The target is a DUF559 domain-containing protein from a Hyphomonadaceae bacterium: MRNAKTQKFARSLRNSPTKAETILWKILRNLNIEKVKFRRQHPIPPYITDFAALEIKLIIEVDGATHSTEAELMYDQARTNFLVEKGFEIIRVWNDDIYKNLSGVLEYLASRISELKQTNKQTH

The starting design is a 63-residue minibinder: MKVIIKFIKFFKNDEELVEFLDKFLEIQEENGNSEESYAELMKSFHFSPEEQKFIIELFLKDD

A model of the two together, with the target as the first chain:
């Protein structure tokens, strides 16, 4: 008999936002850094992004240790190239960093958001 | 920006910070986003009245 409880738990984690992703969303939503609004699970077809601040063209991705195959790396690079060509900057944050260095993640994100807000005023 | 830094400094380390947020989110999902829902959480972390008010304003007044 297969271990249905273990497989169901694993599937639930894959098919829903991770706890780390949810923690970061609550922070981005509630802290209103520089009045920049983030959207969760925002489509930029053909891709879907974790968090997007369209006003400053910033994408924040919460990344797990799941990109190990050559095909997955090529897909990720193509996605990155597409989003950068659309004018977006992409910041990737590891799940482990959210759990082990959340203060550092928040300081970095706040700094980059502020910098991009200032630069965006001058470029368009 | 300094709001985030001030909030982070309420905690001894990142483990305590993550523990608080994890419990905060769990309570929010189960009990809703009212100040009363978080009373025991605030007590367990021994926040001062000023710190409790800061946290409430940070996470609840945005709605």
């Amino acid at each position: 008999m297969r271990n249905a409880k273990t497989q169901k738990f694993a599937r639930s984690l894959r098919n829903s936002p991770t706890k780390a992703e949810t923690i970061l969303w609550k922070i981005l939503r509630n802290l209103n850094i520089e009045k920049v609004k983030f959207r969760r699970q925002h489509p930029i077809p053909p891709y879907i992004t974790d968090f997007a601040a369209l006003e400053i063209k910033l994408i924040i991705e919460v990344d797990g240790a799941t990109h190990s195959t050559e095909a997955e790396l090529m897909y990720d690079q193509a996605r990155t190239n597409f989003l950068v060509e659309k004018g977006f900057e992409i910041i990737r944050v590891w799940n482990d960093d959210i759990y082990k260095n959340l203060s550092g993640v928040l300081e970095y994100l706040a700094s980059r958001i502020s910098e991009l807000k200032q630069t965006n005023k001058q470029t368009h | 920006m300094k709001v985030i830094i001030k909030f982070i400094k309420f905690f001894k380390n990142d483990e305590e910070l993550v523990e608080f947020l994890d419990k905060f989110l769990e309570i929010q999902e189960e009990n809703g986003n009212s100040e009363e829902s978080y009373a025991e959480l605030m007590k367990s972390f021994h926040f001062s009245p000023e710190e409790q008010k800061f946290i409430i304003e940070l996470f609840l007044k945005d709605d």

The site is largely helical and joins two stretches of the target. One supplies the nonpolar I23, I27, L31 and I33, bordered by T18, K19, T22, K26 and N30. The other supplies Y99, L102, L106 and A110, alongside the polar N101 and S103. The binder meets this surface mainly through helices 1, 2 and 4. Each candidate is built from and compared with the current lead, initially the starting design. All structures and effects described here are computed predictions, untested by experiment.

## Candidate 1: L21F/L25I

Both substitutions lie in binder helix 2, where L21 touches target I23 and I27, and L25 touches T22, I23 and K26. Once L21F/L25I is in the sequence, predicted affinity is higher, and this becomes the current lead.

Both positions keep their partners, and F21 also reaches target K26. The larger ring may cover the nonpolar patch and lysine stem more fully, although its effect cannot be separated from that of I25.

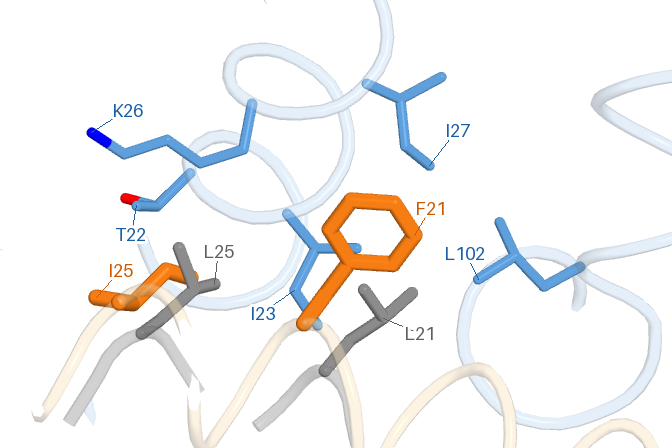
L21F/L25I near target I23, K26 and I27, with old side chains gray, new ones orange and target residues blue. Dashes in these pictures mark polar contacts in a single prediction; only those that persist from model to model count as bonds in the text.

## Candidate 2: I8E/F24T

Binder I8, in helix 1, rests against target S103 and L106, while F24, in helix 2, meets K26 and N30. The modelled interaction between the target and the I8E/F24T variant suffers.

No reliable pose emerges. A charge beside target L106 and the loss of an aromatic surface are both plausible costs.

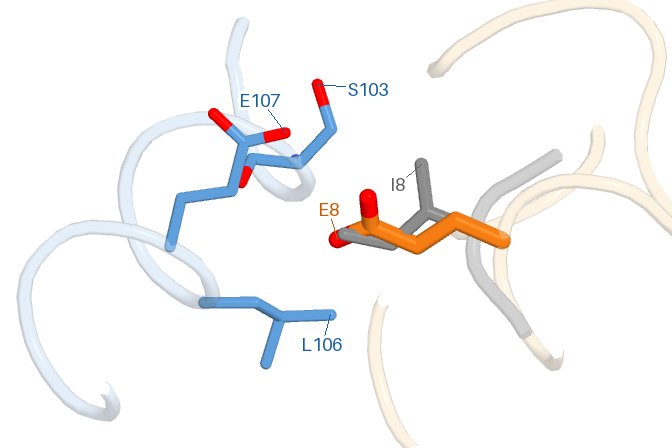
I8E beside target S103, L106 and E107.

## Candidate 3: V18L/F21R/I25Y

Along binder helix 2, V18 contacts target Y99 and L102, F21 contacts I23, K26 and I27, and I25 contacts T22, I23 and K26. Once V18L/F21R/I25Y is made, the binder is expected to grip the target far more loosely than the current lead does.

The binder cannot be placed with confidence. Arginine would bring charge to a nonpolar patch beside target K26, and the other two side chains may be too bulky.

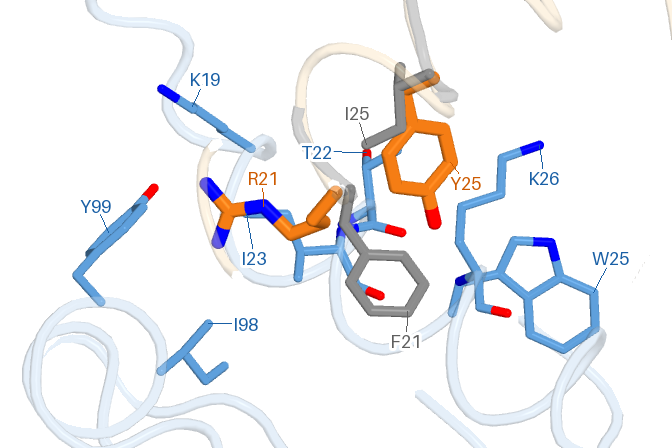
F21R and I25Y, superimposed on the current lead's pose, near target T22, I23 and K26.

## Candidate 4: L17M/K61Y

Binder L17, in helix 2, touches target L102 and S103, whereas loop residue K61 has no lasting contact. The complex with the L17M/K61Y variant is predicted to be about as tight as that of the current lead, which is retained.

M17 keeps the same partners and Y61 remains unengaged, suggesting that a flexible nonpolar chain can stand in for leucine here.

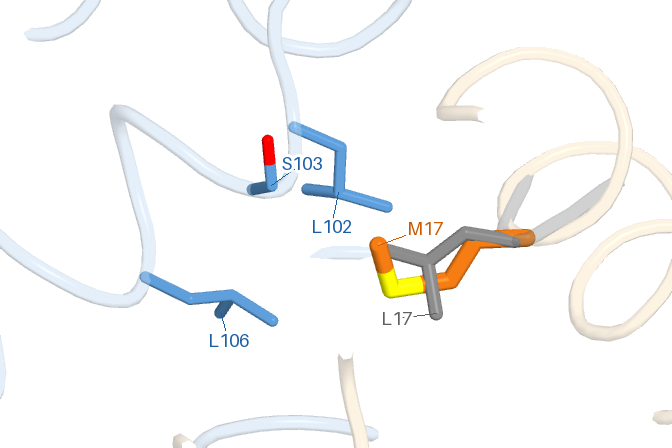
L17M beside target L102, S103 and L106.

## Candidate 5: D14G/F59A

Binder D14, in helix 2, lies against target K100 and N101 and hydrogen-bonds to the side chain and backbone of S103. Binder F59, in helix 4, covers target N30 and L31. By prediction, the D14G/F59A variant should bind far less tightly than the current lead.

Its placement is uncertain. Glycine lacks the hydrogen-bonding carboxylate and alanine lacks the ring, so either loss could be responsible.

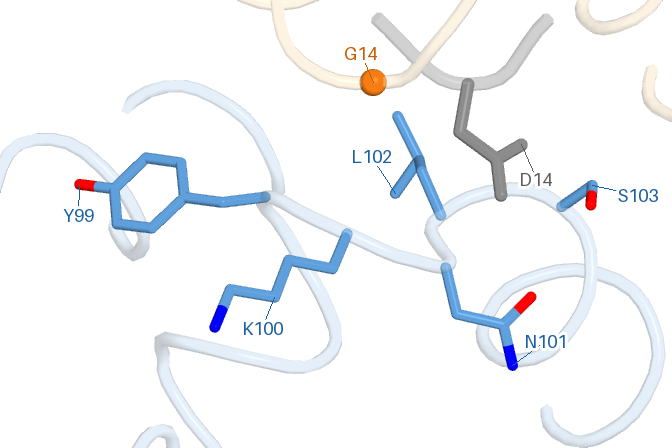
D14G near target K100, N101 and S103.

## Candidate 6: L17P/F59W

Binder L17 sits against target L102 and S103, and binder F59 against N30 and L31. With L17P/F59W in the sequence, computed affinity is much lower.

No dependable pose is available. Proline probably distorts helix 2, since it cannot donate a backbone hydrogen bond, and tryptophan may fit poorly where phenylalanine sits.

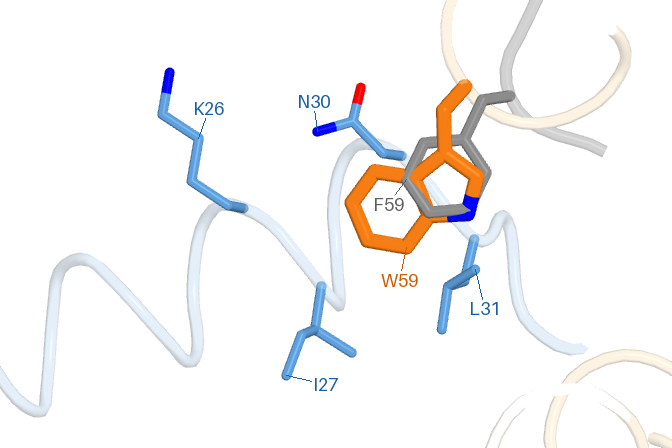
F59W near target K26, N30 and L31.

## Candidate 7: D22E/D63Q

Binder D22, in helix 2, forms a salt bridge with target K19, while the terminal D63 has no regular partner. The predicted interaction with the D22E/D63Q variant benefits, and both substitutions are carried forward.

E22 keeps the salt bridge and also lies against K19, perhaps helped by its extra methylene. Q63 makes no stable contact here, but the backbone of binder M1 gains a hydrogen bond to target E34. Neither substitution can be credited alone.

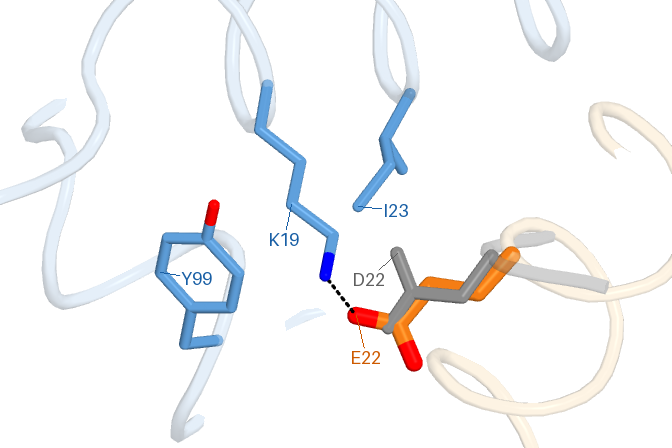
D22E beside target K19, I23 and Y99.

## Candidate 8: I4V/F7H

In binder helix 1, I4 nestles among target L31, I33, L106 and A110, and F7 touches L31. Once I4V/F7H is made, the modelled grip is far looser than that of the current lead.

The pose is unresolved. Polar histidine may be a poor partner for target L31, particularly while the neighboring side chain at position 4 shrinks.

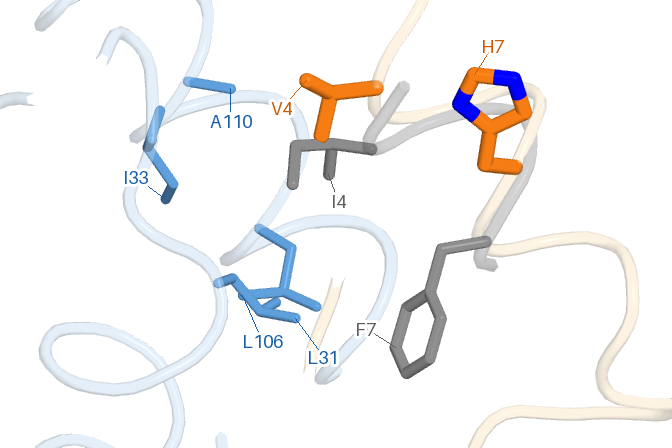
I4V/F7H, overlaid on the current lead's pose, near target L31, I33, L106 and A110.

## Candidate 9: V3K/L58T

Binder V3, in helix 1, has no consistent contact, and L58, in helix 4, touches target L31. The V3K/L58T complex is computed to hold about as tightly as the current lead's, and neither substitution is adopted.

K3 only grazes target L31, while T58 maintains contact with it. Binder F54 also reaches L31, possibly offsetting contacts lost by binder I4 and F24.

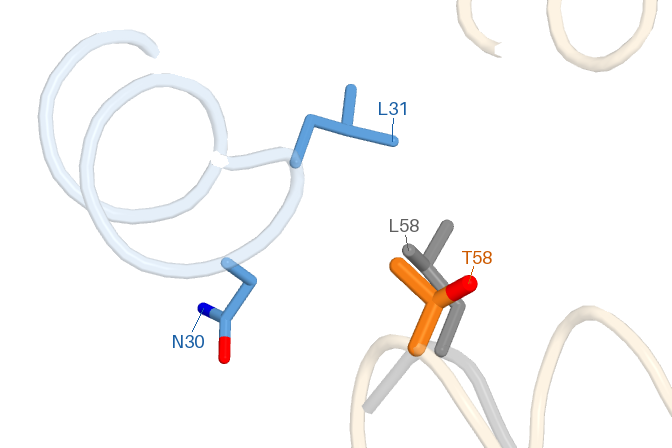
L58T beside target N30 and L31, with the earlier binder superimposed on the new pose.

## Candidate 10: L17M/E22R/L58T

Binder L17 meets target L102 and S103, E22 pairs with target K19, and L58 touches target L31. The L17M/E22R/L58T variant is expected to bind more tightly than the current lead, and replaces it.

M17 retains its partners, R22 trades the salt bridge for contact with target T18, and T58 touches both N30 and L31. Binder I25 also reaches T18. Because L17M and L58T each appear in an earlier neutral candidate, R22 is a plausible contributor, but the gain may need the combination.

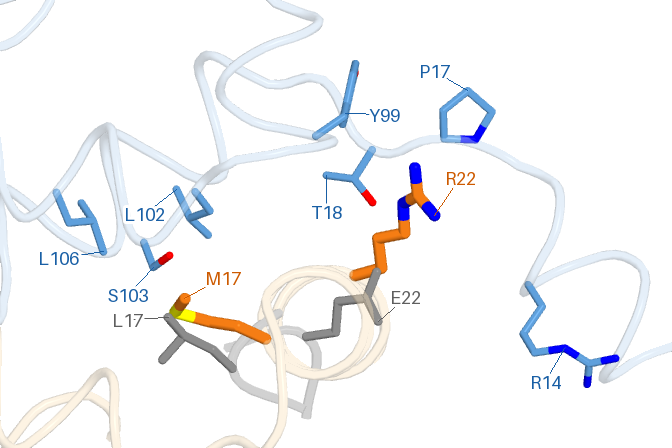
E22R and L17M near target T18, Y99, L102 and S103.

## Candidate 11: F7L/F59E

Binder F7 contacts target L31, and F59 now spans target K26, N30 and L31. Once F7L/F59E is in the sequence, predicted affinity falls sharply.

L7 scarcely reaches L31, E59 retains only N30, and binder F21 loses target I23. Removing both rings probably uncovers L31, for which a carboxylate is a poor partner.

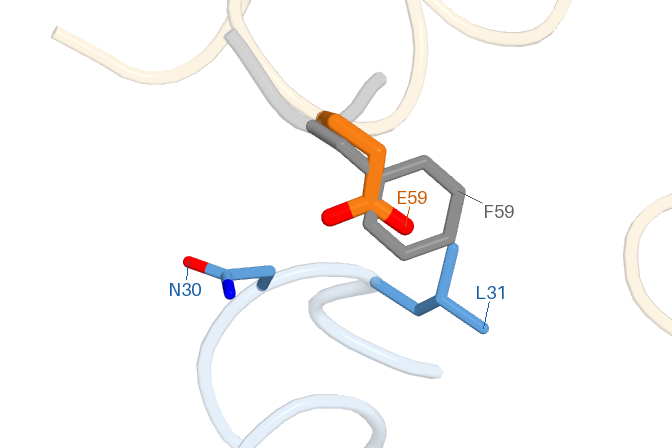
F59E beside target N30 and L31, with the earlier binder overlaid on the new pose.

## Candidate 12: V18P/R22F

Binder V18 rests on target Y99 and L102, and R22 on target T18. The computed interaction between the target and the V18P/R22F variant suffers.

P18 keeps valine's partners and F22 moves to target K19. Binder D14, however, loses contact with target N101 and L102 and its hydrogen bond to the S103 backbone. Proline may disturb the preceding helical turn, which positions D14.

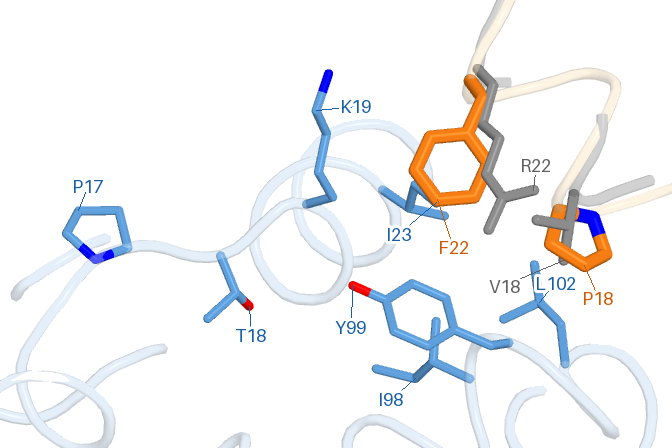
V18P/R22F near target T18, K19, Y99 and L102.

## Candidate 13: I8W/I25V

Binder I8 touches target S103 and E107, while I25 sits among target T18, T22, I23 and K26. Once I8W/I25V is made, the binder is predicted to hold the target much more loosely than the current lead does.

W8 adds contact with target L106 and a hydrogen bond to E107, but the pose shifts, binder M1 and I4 lose contacts, and V25 retains only T22. The bulky indole may displace the binder while valine underfills its site, so a local gain need not help the whole interface.

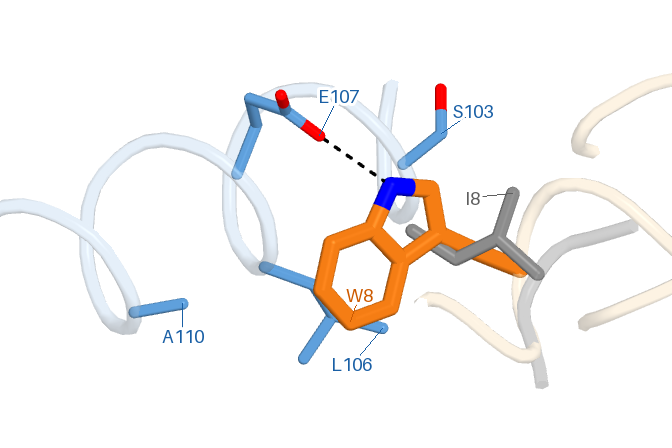
I8W beside target S103, L106 and E107.

## Candidate 14: I25A/T58K

Binder I25 contacts target T18, T22, I23 and K26, and T58 contacts target N30 and L31. The modelled I25A/T58K complex is far less tight than the current lead's.

A25 has no persistent contact, and K58 merely brushes N30 and L31. As with valine, shortening position 25 appears to sacrifice useful packing, though a charge near L31 may add to the cost.

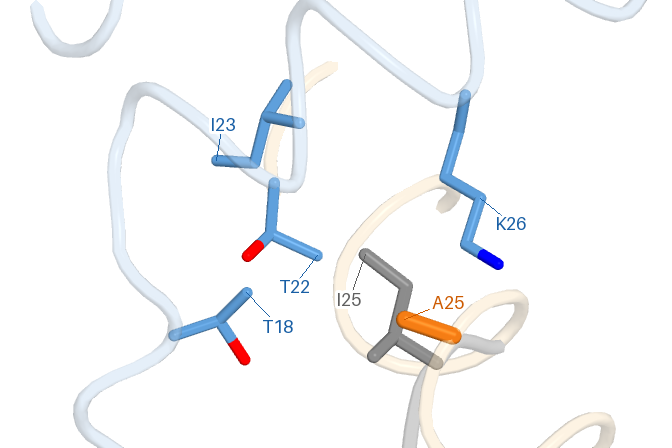
I25A near target T18, T22, I23 and K26.

## Candidate 15: D14M/T58L/F59Y

Binder D14 touches target N101, L102 and S103 and hydrogen-bonds to the last. Binder T58 and F59 share target N30 and L31, with F59 also reaching K26. The D14M/T58L/F59Y variant should, as modelled, bind far less tightly than the current lead.

No trustworthy pose results. Leucine at 58 is tolerated in earlier leads, so the likelier causes are methionine's inability to replace the aspartate hydrogen bonds and the added hydroxyl at 59.

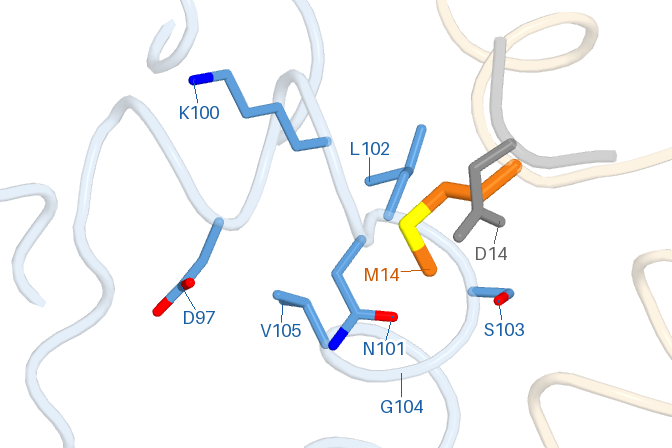
D14M, placed on the current lead's pose, near target N101, L102 and S103.

## Candidate 16: I4V/E16D

Binder I4 touches target I33 and L106, while E16, in helix 2, has no sustained contact. With I4V/E16D in the sequence, expected affinity is higher, making this the current lead.

V4 keeps both partners and adds target A110. Binder V3 gains contact with target L31 as F59 loses it. Valine may let helix 1 settle better, although the contacts cannot explain any contribution from the unengaged D16. The result points toward F7H as the likelier liability in candidate 8.

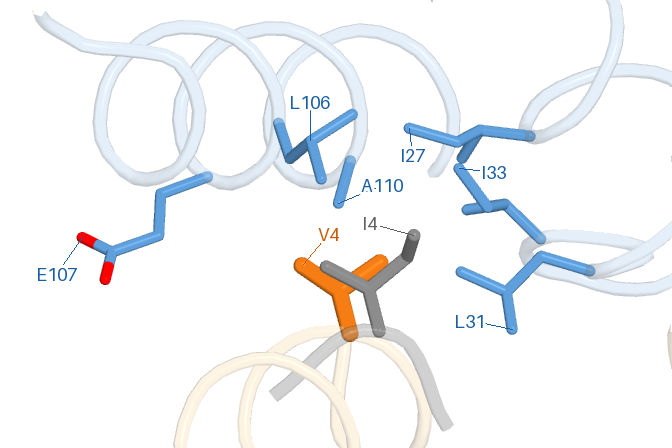
I4V among target I33, L106 and A110.

## Candidate 17: F7L/R22E

Binder F7 lies against target L31, and R22 against target T18. The predicted interaction with the F7L/R22E variant is essentially unaffected, and the current lead stands.

L7 maintains contact with L31, while E22 only skims target K19, I23 and Y99. Leucine thus seems adequate at 7, implicating F59E in candidate 11, and arginine at 22 appears dispensable.

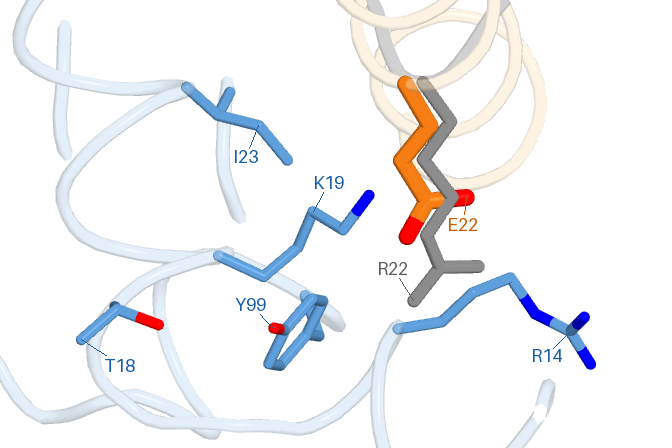
R22E near target T18, K19, I23 and Y99.

## Candidate 18: R22E/F24L

Binder R22 contacts target T18, and F24 lightly brushes target K26. Once R22E/F24L is made, the binder is expected to grip more loosely than the current lead does.

E22 touches target K19 and L24 has no regular partner. Binder D14 gains a hydrogen bond to the target L102 backbone and binder E29 a salt bridge with K26, so the contacts do not readily explain the decline. Since R22E is tolerated in candidate 17, F24L is the likelier cause, perhaps because the ring supports the binder's own fold.

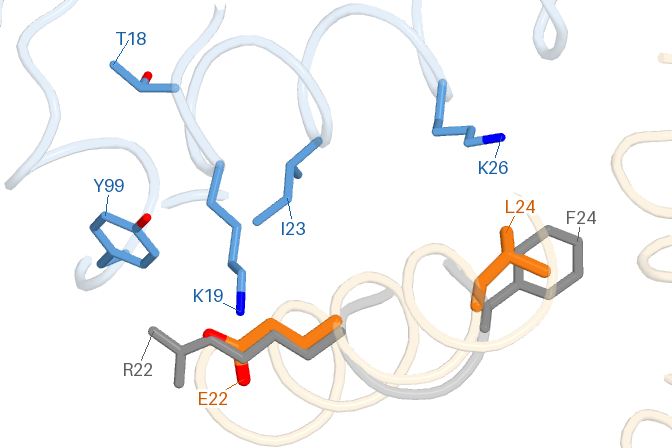
R22E/F24L near target T18, K19 and K26.

## Final design and site preferences

The best design overall is candidate 16: MKVVIKFIKFFKNDEDMVEFFRKFIEIQEENGNSEESYAELMKSFHFSPEEQKFIIETFLKDQ

It carries I4V/E16D/L17M/L21F/D22R/L25I/L58T/D63Q and is predicted to bind far more tightly than the starting design, with a confidently modelled interface.

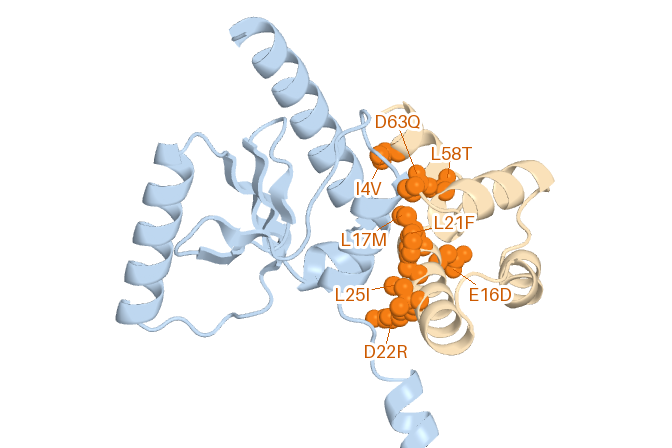
The final complex, with the target pale blue, the binder pale orange and side chains that differ from the start as orange spheres.

The predictions favor a closely fitted nonpolar face with polar contacts at its edges, although every preference is inferred from combined substitutions. On binder helix 2, that means phenylalanine at 21 over target I23, K26 and I27, isoleucine at 25 against T18, T22 and I23, and valine at 18 with methionine or leucine at 17 against L102. Aspartate is favored at 14 for its hydrogen bonds to target S103. Position 22 accepts arginine or glutamate, and phenylalanine seems worth keeping at 24.

On helix 1, the favored residues are valine at 4, phenylalanine or leucine at 7, and isoleucine at 8. On helix 4, they are threonine or leucine at 58 and phenylalanine at 59, around target N30 and L31. Binder Q28 and Q63 add hydrogen bonds to target K26 and N32 in the final model. The predictions disfavor variants that put proline in helix 2, replace D14 or F59, shrink position 25, place tryptophan at 8, or bring polar or charged side chains to 7, 8 or 21.